# Side-chain swaps in a minibinder against acyl carrier protein

The target is acyl carrier protein.

Target sequence: MVDEVRNLFIEVYKLDAECDQIATDEPLFGLSSRFGLDSMDTLRFIAVLHERYGLDIGSTNTDSFRTLDKICETLEADRKSANEGG

Starting binder sequence: SRVERYLREALKKVKEGIKIAGRMSLGEFKRYMEREIIPYLEKAEKEVKNRGVKKLAKMMINSMRNYGPEEGPQGIFLKSARKIVKGLIRVVQ

A model of the two together, with the target as the first chain:
Amino acid sequence: MVDEVRNLFIEVYKLDAECDQIATDEPLFGLSSRFGLDSMDTLRFIAVLHERYGLDIGSTNTDSFRTLDKICETLEADRKSANEGG
Amino acid sequence: SRVERYLREALKKVKEGIKIAGRMSLGEFKRYMEREIIPYLEKAEKEVKNRGVKKLAKMMINSMRNYGPEEGPQGIFLKSARKIVKGLIRVVQ
């Protein structure tokens, strides 16, 4: 899961970074991020995750998307909720 | 639907903003978003039934209101907003 999300992040923002060069606990967006991605970029990525993984945006907040670890935790939790809602 | 029309108006204003973003001061840019873009996003957010679209519209409004020089270039900010609004339109049509 985490490698897929990392590669998606690199692809969406067209970064010249290899998959293993982004730590799972480093901030991806905002002032503390080395990628120069702003708060609107965070929202763009949330929309991409919705399209790719069926993420229920209505139950999320931007803090859940600060790092690869948080994103993967959010996607795992969302997948479990979707299965129980079926 | 009215939600789709509001989102298309917001999209129009975002596209127009991209063309002039490089010539606007920070204050002019924030005023442009508040006066020309946010009203349509607010109308869409209040009326839309889809929870994901509602949440994302609200988050976009907050991001625009909190915009500052640390957010990077004004045109790039709006180009990301453009992509989001296009996606919202696809969901609601």

All structures and binding effects here are computed, and would need experiments to confirm them.

## 1. Candidate S63->F

According to the structural model, S63->F decreases binding to the target. The swap replaces a small hydroxyl side chain on binder helix 3 with an aromatic ring. Neither version can be placed reliably on the target, so there are no contacts to explain the loss. We keep S63.

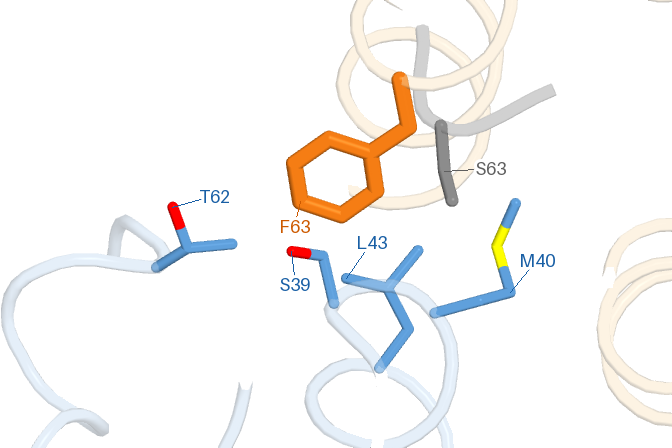
S63->F, with the old side chain in gray, the new one in orange, and target residues S39, M40, L43 and T62 in blue. In every panel, a dashed line is a polar contact in that particular model; the text counts only contacts that most of the models share.

## 2. Candidate F77->L

F77->L is expected to weaken binding. This position on binder helix 4 stays hydrophobic but gives up its flat ring for a smaller, branched group. The docking remains uncertain, so we cannot say what the ring contributes. The starting sequence is still the best design so far.

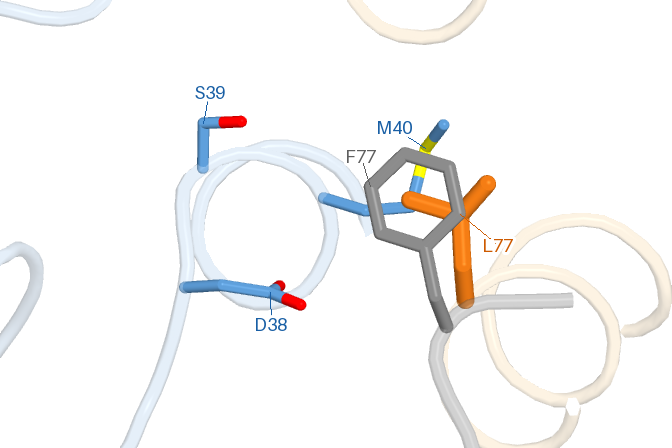
F77->L beside target residues D38, S39 and M40.

## 3. Candidate K83->E

Carrying K83->E, the binder is predicted to bind better than the best design so far. The complex now takes on a defined arrangement, with E83 on helix 4 lying against target R44. A lysine would bring positive charge toward that arginine, so reversing the charge plausibly removes a repulsion. We carry E83 forward.

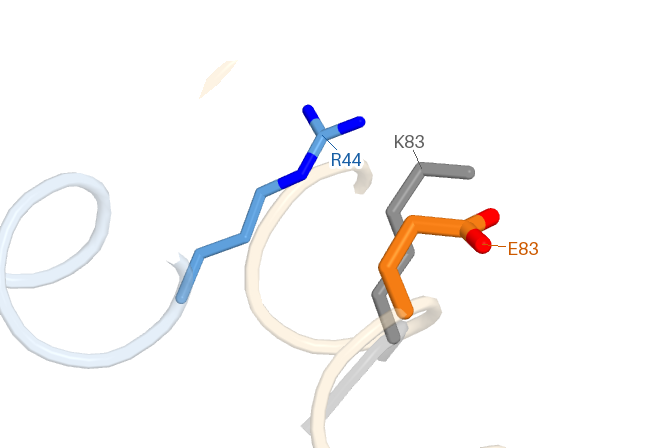
K83->E next to target R44.

## 4. Candidate I84->M

If I84->M is made, predicted binding is far poorer. I84, on helix 4, sits against target M40, L43 and R44, whereas the methionine variant has no dependable placement. Both side chains are hydrophobic, which suggests that shape matters: a stiff, branched isoleucine may fill this patch better than a longer, flexible chain. I84 stays.

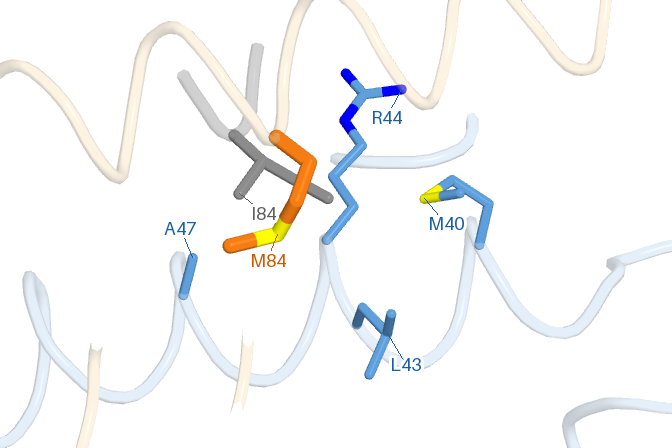
I84->M among target residues M40, L43, R44 and A47.

## 5. Candidate G87->H

Modelled binding by the G87->H variant surpasses that of the best design so far. The glycine on helix 4 only grazes target E51. Histidine reaches target A47, H50 and E51, and hydrogen-bonds to H50. The gain probably comes from filling unused space with a ring that can both pack and make a polar contact. We keep H87 alongside E83.

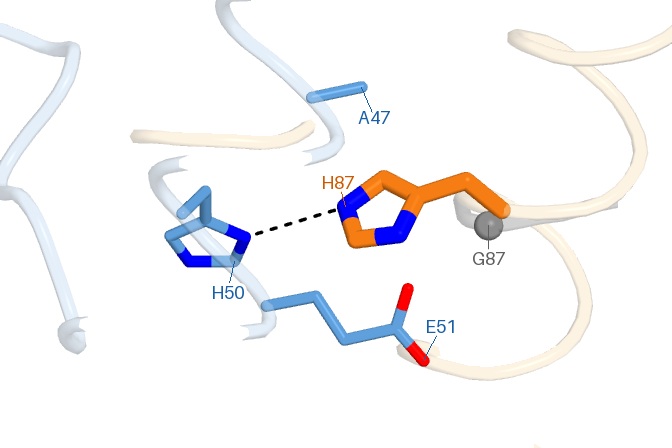
G87->H with target residues A47, H50 and E51.

## 6. Candidate M64->R

Our model suggests that M64->R hinders recognition of the target. Both side chains reach from helix 3 to target M40, and the variant even adds a contact between binder L56 and target I57. The likely cost is chemical, since a charged guanidinium is a less suitable neighbor for the nonpolar M40 than another methionine. M64 stays.

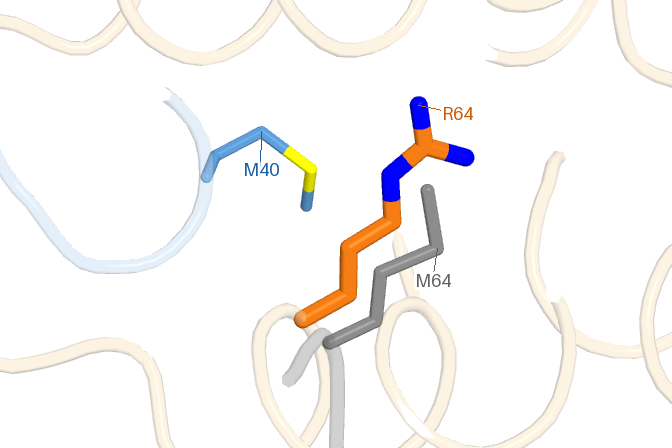
M64->R beside target M40.

## 7. Candidate R23->K

According to the structural model, R23->K leaves binding about the same. Neither residue makes a lasting contact with the target from this spot on helix 1, and both are positively charged, so the interface presumably sees little difference. We retain R23.

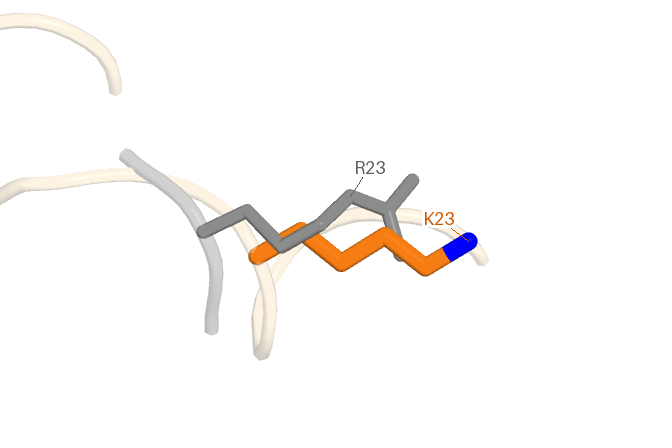
R23->K, with no target residue near enough to draw.

## 8. Candidate M59->F

M59->F is expected to weaken binding. Like methionine, the ring on helix 3 rests against target L43, but other contacts shift. Binder K55 gains a hydrogen bond to the backbone of target G58, while the backbone of binder G72 loses its bond to target D38. The rigid ring may be nudging the binder into a less favorable seat. We keep M59.

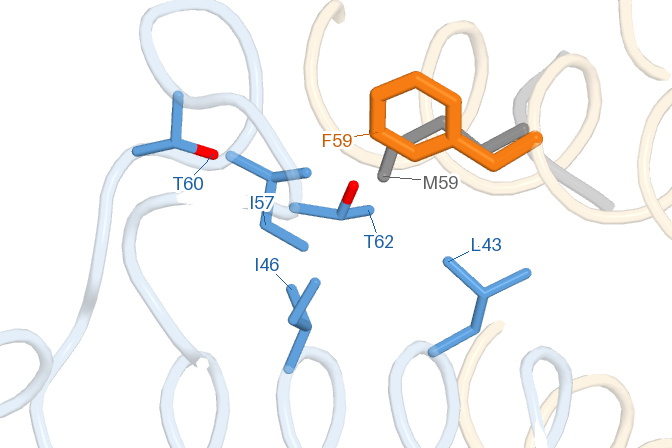
M59->F among target residues L43, I46, I57, T60 and T62.

## 9. Candidate E83->D

Carrying E83->D, the binder is impaired in predicted binding relative to the best design so far. Aspartate keeps the contact with target R44 and even adds a salt bridge, so the contacts do not explain the loss. One possibility is that aspartate, a poorer helix former than glutamate, costs helix 4 some stability. E83 stays.

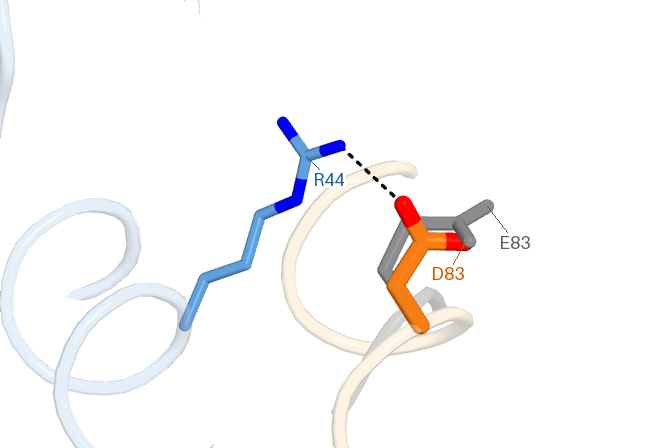
E83->D next to target R44.

## 10. Candidate S63->A

If S63->A is made, computed binding is comparable. In the best design so far, S63 hydrogen-bonds to target S39, while alanine only brushes target S39, M40 and L43. That bond appears to be worth little on balance, or alanine's preference for helices may offset its loss. We stay with serine.

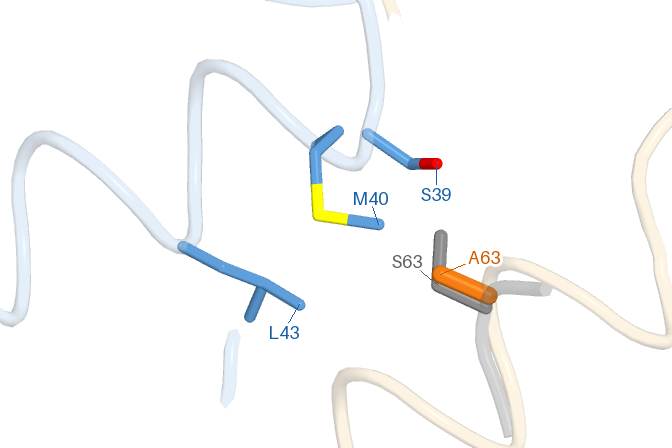
S63->A with target residues S39, M40 and L43.

## 11. Candidate M59->L

Predicted binding by the M59->L variant resembles that of the best design so far. Leucine takes over methionine's contact with target L43. Taken with the phenylalanine result, this suggests that the site accommodates an aliphatic side chain more easily than an aromatic ring. M59 remains.

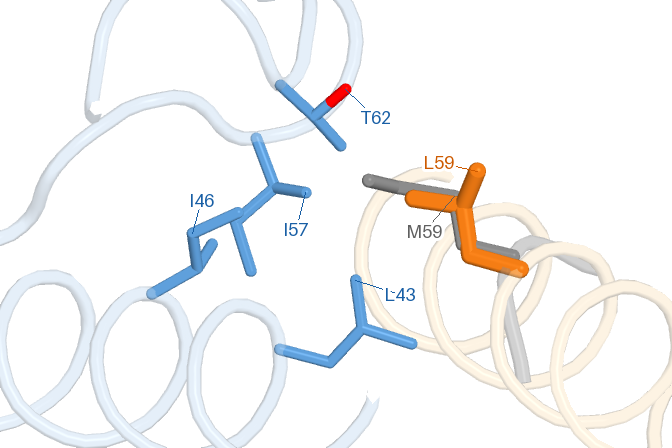
M59->L among target residues L43, I46, I57 and T62.

## 12. Candidate M60->F

Our model suggests that M60->F severely hinders recognition of the target. This helix 3 position still touches target M40, but binder M64 loses its contact with that residue, and binder S80 comes away from target R44. Binder L56 now meets target I57 and binder H87 hydrogen-bonds to target E51, yet these gains do not compensate. The ring probably crowds the packing around M40, and we keep M60.

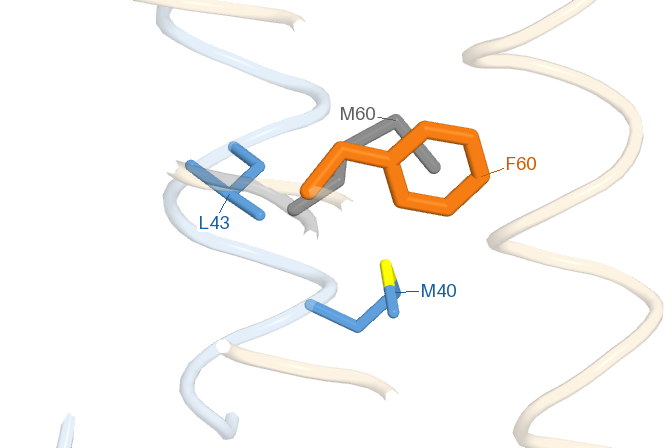
M60->F beside target residues M40 and L43.

## 13. Candidate S80->R

According to the structural model, S80->R sharply decreases binding. The serine on helix 4 nestles against target M40, D41 and R44 and hydrogen-bonds to D41. With arginine, the binder no longer docks convincingly. Although it could in principle pair with D41, arginine is probably too long for this space, and it brings like charge toward R44. S80 stays.

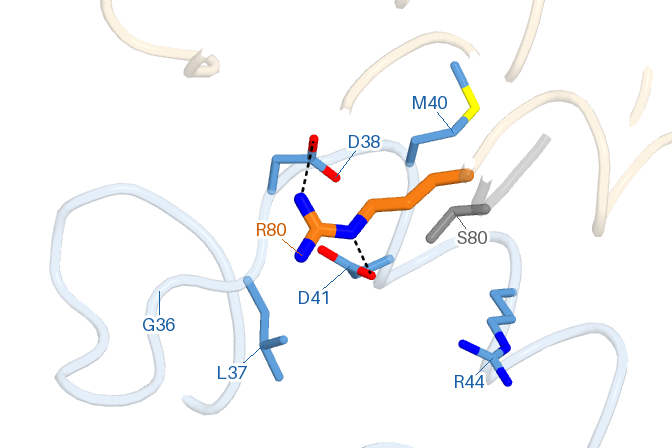
S80->R with nearby target residues, including D38, M40, D41 and R44.

## 14. Candidate I76->S

I76->S is expected to improve binding. Neither side chain holds a persistent contact with the target, so the interface offers no direct explanation. A small polar residue might suit this early part of helix 4 better, though that is conjecture. We carry S76 forward with E83 and H87.

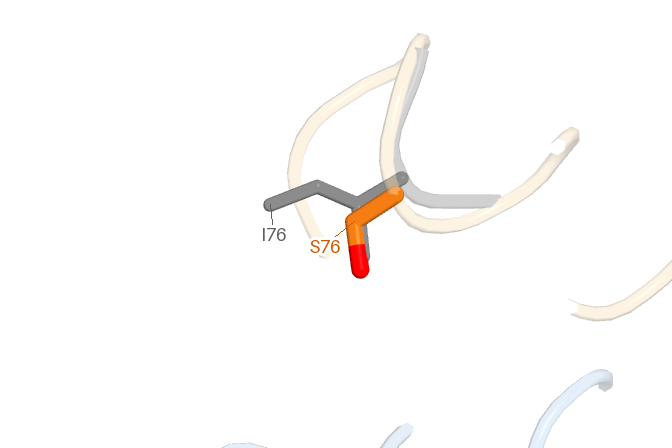
I76->S, with no target residue close enough to show.

## 15. Candidate G52->N

Carrying G52->N, the binder improves on the best design so far in modelled binding. The glycine on helix 3 hardly reaches target I57. Asparagine lies against target H50 and I57 and hydrogen-bonds to the I57 backbone. Loops often leave backbone groups available, and a short amide seems well suited to engaging this one. We adopt N52.

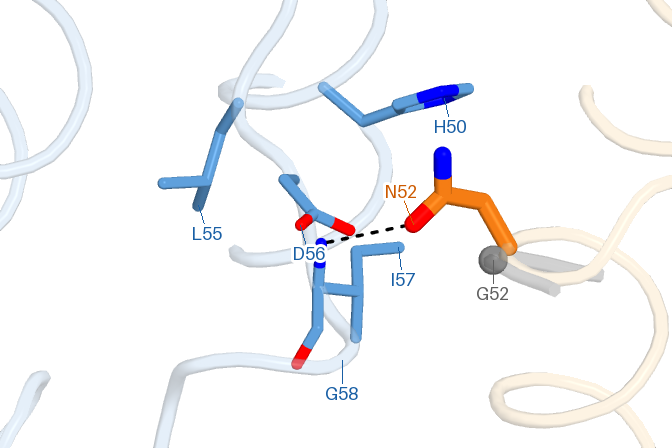
G52->N with target residues H50, L55, D56, I57 and G58.

## 16. Candidate N52->R

If N52->R is made, binding is predicted to be far poorer. Arginine still touches target H50 and now hydrogen-bonds to it, but gives up both the packing and the backbone bond with target I57. The hold on that loop therefore looks like asparagine's more valuable contribution. N52 stays.

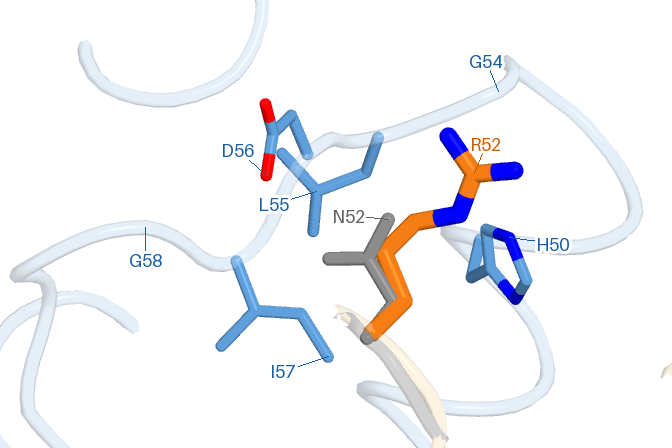
N52->R beside target H50 and the target stretch from G54 to G58.

## The resulting design

The best design overall carries G52->N/I76->S/K83->E/G87->H. It is predicted to bind far better than the start, with a confidently modelled interface.

Final binder sequence: SRVERYLREALKKVKEGIKIAGRMSLGEFKRYMEREIIPYLEKAEKEVKNRNVKKLAKMMINSMRNYGPEEGPQGSFLKSAREIVKHLIRVVQ

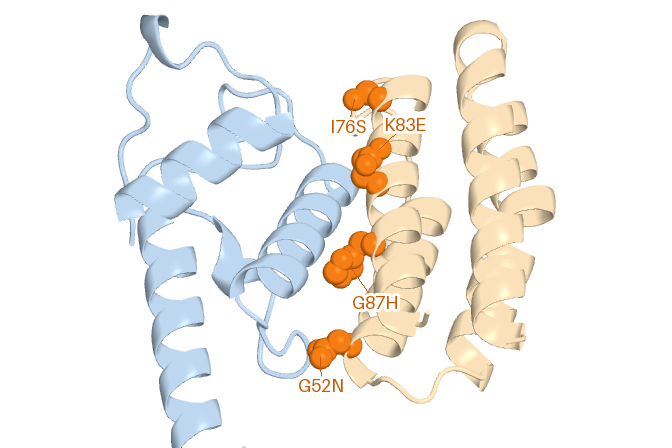
The whole final complex, with the target in pale blue, the binder in pale orange, and side chains that differ from the start as orange spheres.

## What this target wants from a binder

The predictions favor a closely fitted hydrophobic center over target M40 and L43, supplied by binder L56, M59, M60 and M64 on helix 3 and F77, A81 and I84 on helix 4. Among the residues compared, they prefer methionine at 60 and 64, isoleucine at 84, and either methionine or leucine at 59. Phenylalanine is preferred to leucine at 77, though that comparison lacks a reliable structure. Small residues suit the adjoining positions: serine at 80, facing target D41, and serine or alanine at 63.

Around that center, the predictions favor polar side chains of suitable reach: binder E83 against target R44, H87 against target H50, and N52 at the backbone of target I57. Binder S76 also helps, without steady contact. The modelled interface further includes hydrogen bonds from binder K55, E71 and G72 to target T60, S39 and D38 respectively, and a salt bridge from binder R90 to target E51, but no swap isolates their value.

The heaviest predicted penalties come from phenylalanine at binder position 60, methionine at 84, and arginine at 52 or 80. Phenylalanine at 59 or 63, arginine at 64, and lysine or aspartate at 83 are also disfavored. An added hydrogen bond or salt bridge does not by itself improve predicted binding, so each gain has to be weighed against the packing and bonds that the swap disturbs.